# A nanobody against 5-hydroxyisourate hydrolase, swap by swap

Our target is a bacterial 5-hydroxyisourate hydrolase, an enzyme of uric acid breakdown.

Here is its sequence: MATLTSHTLNGTDGTHAGEIPVTLTNLTTSTVTFTAQMDEGGRLSENIDAKDIDPDAMYELVFDTAGYWAARNMPAAVTQIALRFAMTDPEGAYHMPVILNPNSYSMWTSR

And here is our starting nanobody: QVQLVESGGGLVQAGGSLRLSCAASGFISGDWLFHWYRQAPGKEREWVAAIVGSIGATHYADSVKGRFTISRDNAKNTVYLQMNSLKPEDTAVYYCNVEDLSPTDGDDDYWGQGTQVTVSS

Modelled complex:
């Protein structure tokens, strides 16, 4: 079983950015692996059965950030953040924190 | 456990500069997010700036953009806040905070005891 985790933070005020819709897609097959929403603390934690992971596939995690900024009356040029990566270990742990701003973002993976 | 010690605060004239330091003791991985916060008397704590320990990415509150610069020295486990063009409204106790963004430590963060900055008009 793989775990996919993330944490979204608001880079304008230092708070955790919650309730952002996210979708993980297997781009190789064009199929959705899951849809979810960041919780109130800006965290995502999804377990994926190893049998449902293709270690050769390209995956895309999309954060749909437009609504987050619209609710705060903040114009934003960055309305989605799309992260493309592989899950070569179907039993692996994958963590992708993001700090988002209306016109920029920072992303990194931790190991 | 991690301990944070701020230094560099003091009294300065408006338009002047100060550099704050936050020295971390204990083990800090590169996955941690360092923050500066400030709190003026009778006001809520206000976020000021952040730096991602591993990649050096920086973020600032609008009220300090262009005047304050956050930086790090990972060899010394120290984060800095260079404060230029200081205004009386920057008067506050400044706190260093480090937040662990790893999946296993979601509620763990650490705070320093604070350093006073006073900007006279």
């Amino acid at each position: 079983m793989a775990t996919l985790t993330s944490h979204t933070l608001n880079g304008t005020d230092g708070t955790h950015a919650g309730e952002i819709p996210v979708t993980l897609t297997n781009l190789t097959t064009s199929t959705v692996t899951f849809t979810a929403q960041m919780d109130e603390g800006g965290r995502l934690s999804e377990n994926i059965d190893a049998k449902d992971i293709d270690p050769d596939a390209m995956y895309e995690l999309v954060f749909d950030t437009a609504g987050y900024w619209a609710a705060r009356n903040m114009p934003a040029a960055v309305t989605q953040i799309a992260l493309r990566f592989a899950m070569t270990d179907p039993e692996g742990a994958y963590h992708m924190p993001v700090i988002l701003n209306p016109n920029s973002y920072s992303m990194w993976t931790s190991r | 456990q991690v301990q944070l010690v701020e230094s560099g605060g003091g009294l300065v004239q408006a338009g002047g500069s100060l550099r704050l330091s936050c020295a971390a003791s204990g083990f800090i991985s590169g996955d941690w997010l360092f923050h500066w916060y400030r709190q003026a008397p009778g006001k809520e704590r206000e976020w000021v700036a952040a730096i991602v320990g591993s990649i050096g990415a920086t973020h600032y509150a609008d009220s300090v953009k262009g005047r304050f610069t956050i930086s790090r020295d990972n060899a010394k486990n120290t984060v800095y806040l260079q404060m230029n063009s200081l205004k009386p409204e920057d008067t506050a106790v400044y706190y260093c905070n480090v937040e662990d963004l790893s999946p296993t430590d979601g509620d763990d963060d650490y705070w320093g005891q604070g350093t006073q900055v006073t900007v006279s008009s």

The site combines strands, carrying the target's T5, H7, L9, R43, H95 and I99, with loops that include G11 to G14, H16 and W108 to S110. We number straight along each chain, without an antibody numbering scheme.

Every structure and outcome here is computed, and none is measured. In each round, a script swaps nanobody residues in the best design so far, which we call the baseline.

## Round 1: V52P and P103I

V52, in CDR2, rests against the target's W108, and P103, in CDR3, against its T5 and H95. With V52P and P103I, predicted binding comes out weaker than for the baseline. The model finds no convincing pose, so we can't tell which swap is responsible.

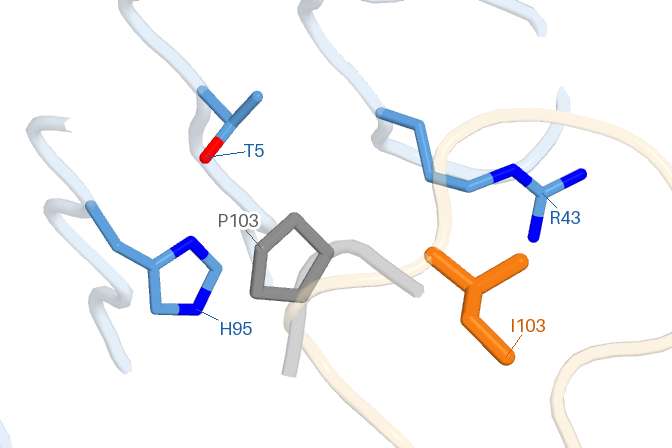
P103I beside the target's T5, R43 and H95, with the old side chain gray, the new one orange and target residues blue. In every panel, a dashed line is a polar contact in that particular model; the text goes by what most predictions agree on, which may be fewer bonds.

## Round 2: S102T and P103R

We keep the original baseline and change CDR3, where S102 hydrogen-bonds through its backbone to the target's R43 and P103 lies against T5 and H95. Following S102T and P103R, predicted binding is reduced. T102 leans on H95 without that hydrogen bond, and R103 merely grazes R43. Elsewhere, the nanobody's L33 gains the target's L9, while its H59 loses G11. Giving up both the bond and the proline's packing probably hurts.

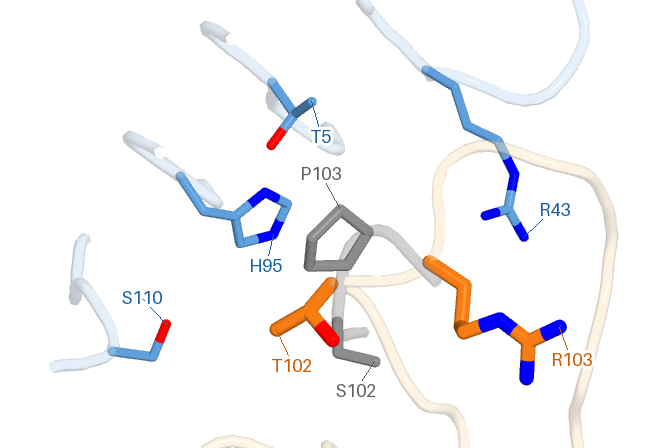
S102T and P103R near the target's T5, R43 and H95.

## Round 3: V52W, H59A and P103S

V52 touches the target's W108, and P103 its T5 and H95. H59, in CDR2, packs against the target's G11 and I99 and hydrogen-bonds to its N101 and S106. For V52W, H59A and P103S, the computed verdict is strongly detrimental. No reliable pose emerges. Alanine can't supply histidine's hydrogen bonds, and tryptophan may be too bulky, but we can't separate these effects.

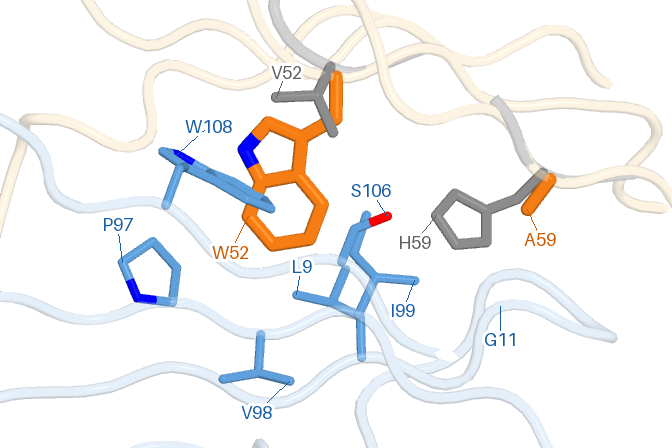
V52W and H59A, laid onto the earlier design's pose, near the target's G11, I99, S106 and W108.

## Round 4: S54E, E99F and L101Y

S54, in CDR2, brushes the target's W108. In CDR3, E99 packs and hydrogen-bonds with the target's H16, while L101 nestles against H7, L9 and W108, its backbone bonded to H95. With S54E, E99F and L101Y, predicted binding comes out far weaker. The placement is uncertain. Phenylalanine removes a hydrogen-bonding group, and tyrosine may not fit the leucine's space.

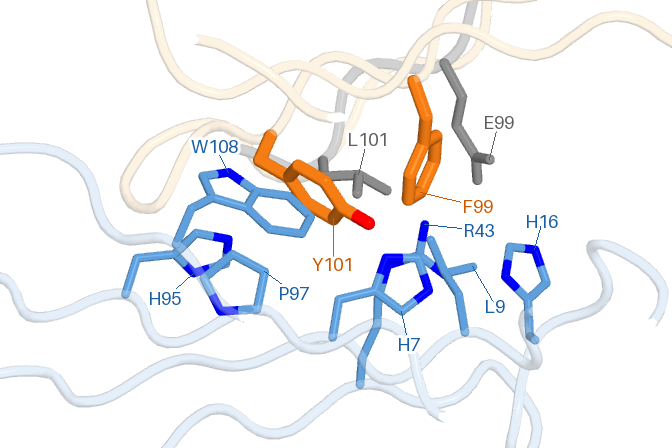
L101Y and E99F near the target's H7, L9, H16 and W108.

## Round 5: D31L, L33F and L101M

In CDR1, D31 sits against the target's S110 and L33 against its I99. L101 occupies the H7, L9 and W108 patch. Following D31L, L33F and L101M, predicted binding is sharply reduced. We get no dependable pose. All the new side chains are hydrophobic, so greasiness alone seems insufficient here.

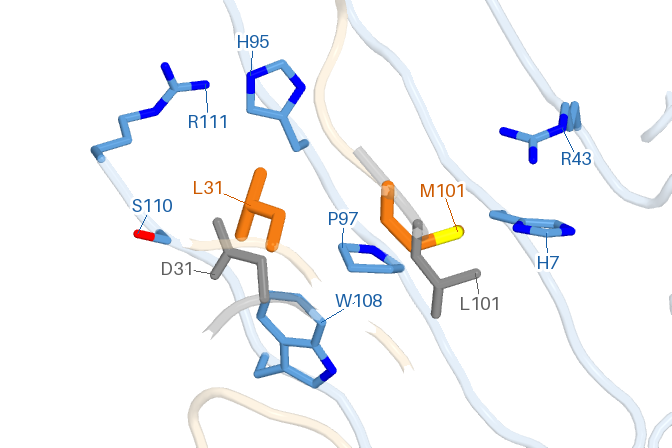
L101M and D31L near the target's H7, H95, W108 and S110.

## Round 6: S102V and G106S

The nanobody's S102 and G106 both hydrogen-bond to the target's R43 through their backbones. For S102V and G106S, the computed verdict is strongly detrimental. The model can't settle on a pose. Backbone bonds depend on loop shape, which a branched valine or the loss of a flexible glycine could disturb.

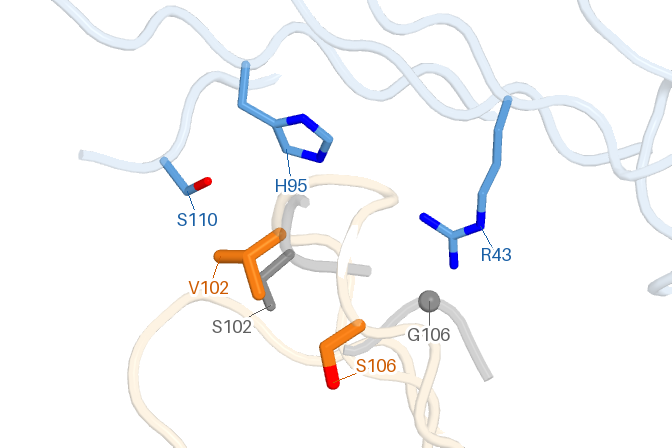
S102V and G106S near the target's R43, H95 and S110.

## Round 7: V52P, P103I and G106D

The old contacts are V52 with the target's W108, P103 with T5 and H95, and G106's backbone with R43. With V52P, P103I and G106D, predicted binding comes out weaker. P52 still meets W108, but I103 keeps only T5, and D106 hardly reaches R43 despite their opposite charges. The nanobody's L33 picks up W108 as its I55 lets go, and its H59 loses the target's G11 and N101. The loops seem to shift at the interface's expense.

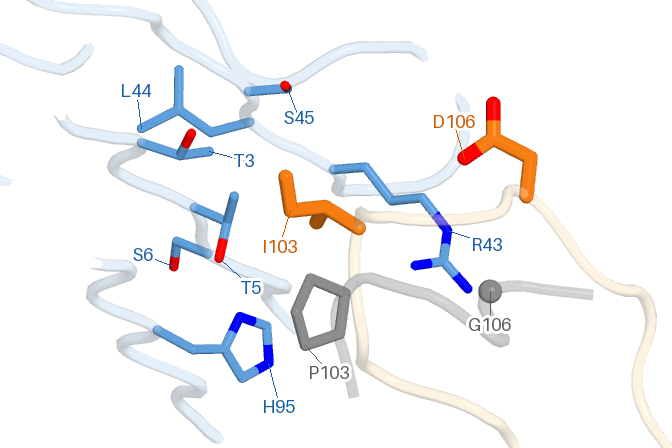
P103I and G106D near the target's T5, R43 and H95.

## Round 8: L33R and E99Y

L33 lies against the target's I99, and the nanobody's E99 hydrogen-bonds to H16. Following L33R and E99Y, predicted binding is greatly reduced. There is no trustworthy pose. Plausibly, arginine's charge suits a hydrophobic neighbor poorly, and tyrosine is an awkward substitute for the carboxylate.

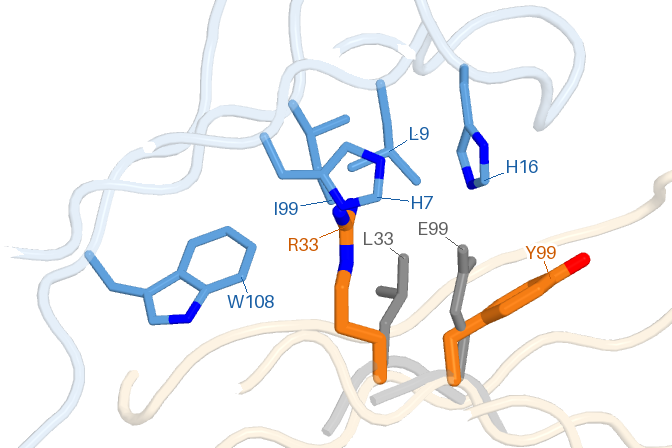
E99Y and L33R, laid onto the earlier design's pose, near the target's H16, I99 and W108.

## Round 9: P103R and G106A

P103 covers the target's T5 and H95, and G106's backbone bonds to R43. For P103R and G106A, the computed verdict is detrimental. The pose is unresolved. P103R also features in round 2's loss, and a positive charge near R43 may be unwelcome, though neither round isolates it.

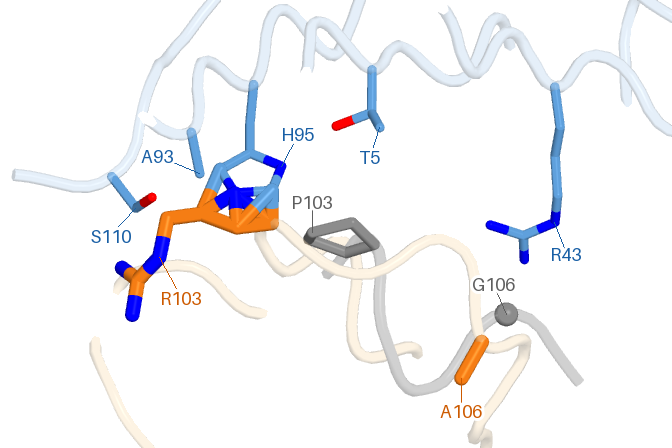
P103R and G106A near the target's T5, R43 and H95.

## Round 10: L33F and S54R

L33 contacts the target's I99, while S54 just skims W108. With L33F and S54R, predicted binding comes out weaker. Both side chains grow, so crowding is possible, but without a credible pose the contacts can't tell us.

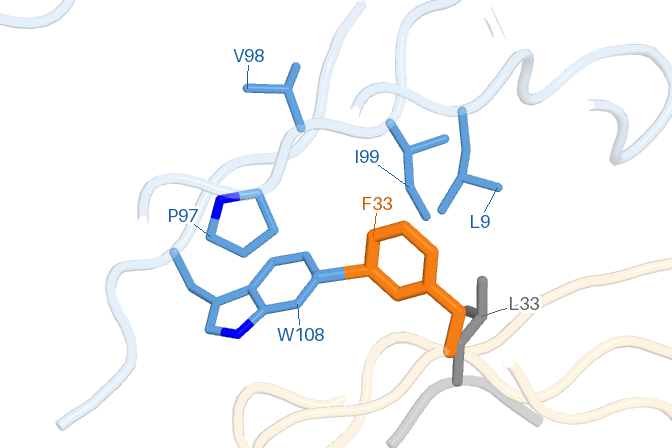
L33F near the target's L9, I99 and W108.

## Round 11: S54I and D109R

S54 is at the fringe of the target's W108, and D109, in CDR3, has no lasting contact. Following S54I and D109R, predicted binding is enhanced, and we carry both into a new baseline. I54 grazes the target's W108 and S110, and R109 its G14 and H16. A hydrophobic side chain beside tryptophan may help, as may the charge reversal, but such light contacts don't explain much.

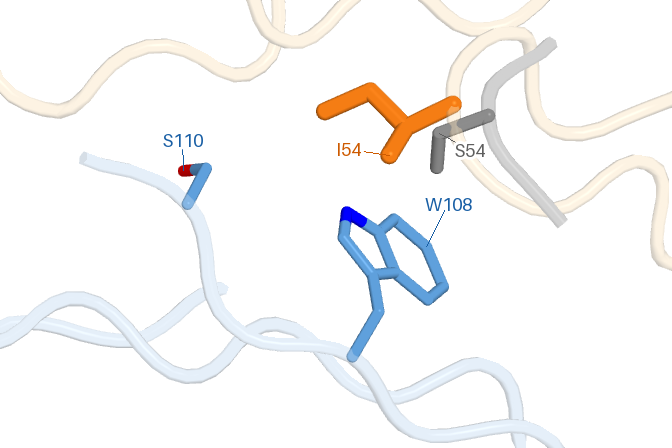
S54I beside the target's W108 and S110.

## Round 12: L101N and G106F

L101 packs against the target's H7, L9 and W108 and makes a backbone bond to H95, while G106 makes one to R43. For L101N and G106F, the computed verdict is strongly detrimental, so the baseline stays. Both backbone bonds survive, N101 hydrogen-bonds to the target's H7, and the nanobody's L33 gains L9. What disappears is the leucine's packing, which suggests that a new polar bond can't replace that hydrophobic fit.

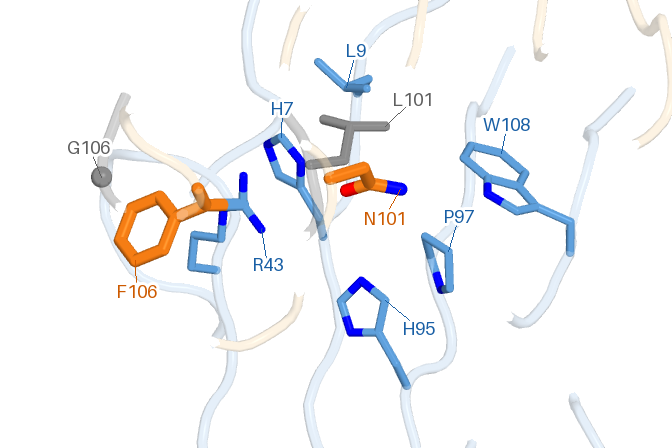
L101N and G106F near the target's H7, L9, R43 and W108.

## Round 13: V52P, G53L and T104M

V52 rests on the target's W108. Neither its neighbor G53 nor T104, in CDR3, holds a steady contact. With V52P, G53L and T104M, predicted binding comes out stronger, and this becomes our baseline. P52 now spans the target's I99 and W108, L53 makes no steady contact, and M104 brushes R43. The broader packing may help, though we can't credit any one swap. Notice that V52P lost in rounds 1 and 7, both times alongside P103I.

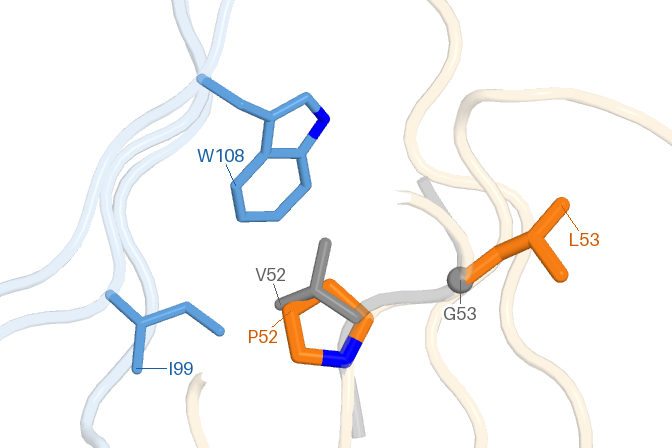
V52P and G53L near the target's I99 and W108.

## Round 14: I54V, L101R and P103Q

I54 now packs against the target's W108. L101 still meets H7, L9, W108 and H95, and P103 meets T5 and H95. Following I54V, L101R and P103Q, predicted binding is sharply reduced. No firm pose appears. Trimming one nonpolar side chain and replacing the others with polar ones probably strips away too much packing.

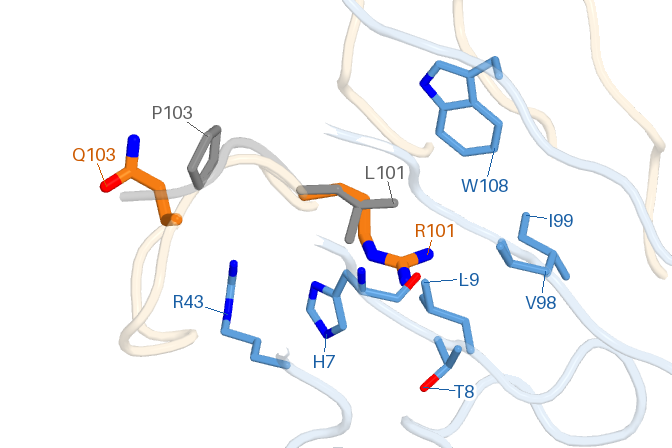
L101R and P103Q, laid onto the earlier design's pose, near the target's H7, L9, R43 and W108.

## Round 15: D31T and S102K

In this baseline, D31 hydrogen-bonds to the target's W108 and S110, and S102's backbone to R43. For D31T and S102K, the computed verdict is detrimental, and we keep neither. Both new residues lean on the target's H95, and the old hydrogen bonds are gone. That packing appears to be poor compensation.

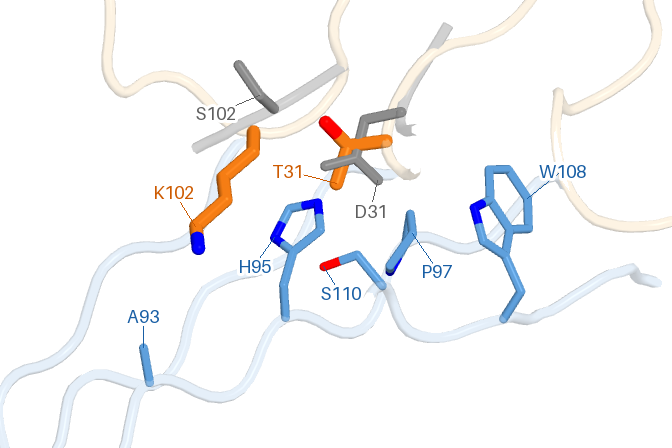
D31T and S102K near the target's H95, W108 and S110.

## Round 16: G30D and G106A

G30, in CDR1, skims the target's W108, and G106 by now only grazes R43. With G30D and G106A, predicted binding comes out stronger, and both join the baseline. D30 lightly touches W108 and S110, while A106 stays at the edge of R43. The contacts hardly explain the gain, though replacing glycines may steady the loops. G106A lost in round 9, but that was with P103R, on a baseline where the glycine still bonded to R43.

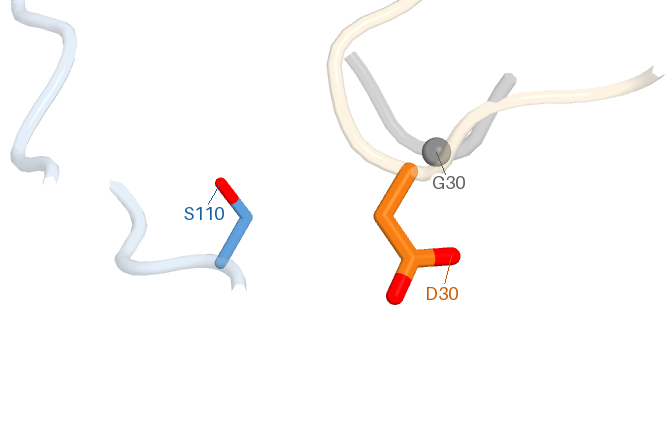
G30D beside the target's S110.

## Round 17: L33P and P103G

L33 sits against the target's I99, and P103 against its T5 and H95. Following L33P and P103G, predicted binding is greatly reduced, and the baseline stands. The model offers no secure pose. Proline may distort the backbone at 33, while glycine at 103 gives up both packing and rigidity.

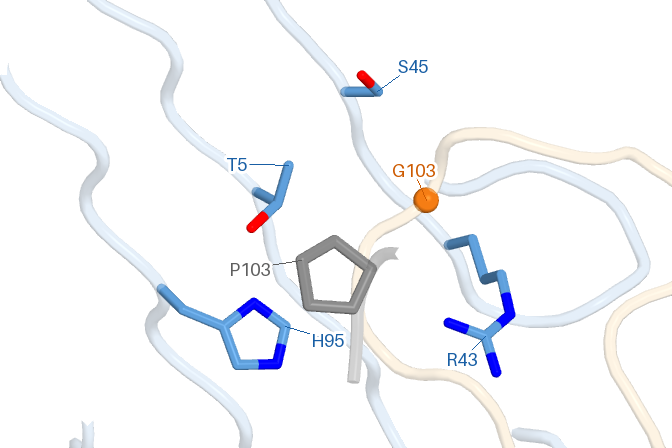
P103G near the target's T5, R43 and H95.

## What this target wants

Our best design comes from round 16 and carries G30D, V52P, G53L, S54I, T104M, G106A and D109R. Its interface is modelled with confidence, and its predicted binding is far stronger than the starting nanobody's.

Here is its sequence: QVQLVESGGGLVQAGGSLRLSCAASGFISDDWLFHWYRQAPGKEREWVAAIPLIIGATHYADSVKGRFTISRDNAKNTVYLQMNSLKPEDTAVYYCNVEDLSPMDADDRYWGQGTQVTVSS

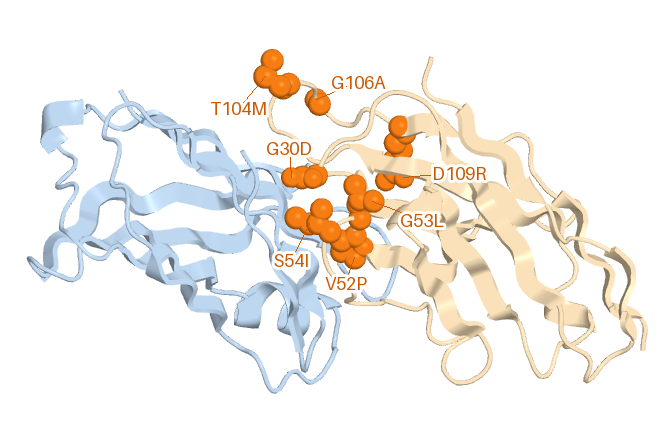
The whole final complex, with the target pale blue, the nanobody pale orange and side chains that differ from the start as orange spheres.

So what do the predictions favor? In CDR3, they favor leucine at 101 against the target's H7, L9 and W108, and proline at 103 against T5 and H95. They keep serine at 102, with its backbone bond to R43, and glutamate at 99 for H16. Every variant altering these positions fares worse, although none changes just one residue.

Around the target's I99 and W108, they favor moderately sized nonpolar side chains: the nanobody's L33, P52, I54 and I55. Hydrogen bonds come from its D31 to the target's W108 and S110, and from its H59 to N101. Framework residue W47, never swapped, covers the target's T12 to G14.

The predictions argue against bulkier or polar replacements at 33 and 101, and against trading established hydrogen bonds for incidental packing. Gains come mostly from positions with little or no contact, so the approach they favor is to preserve the core and explore its rim.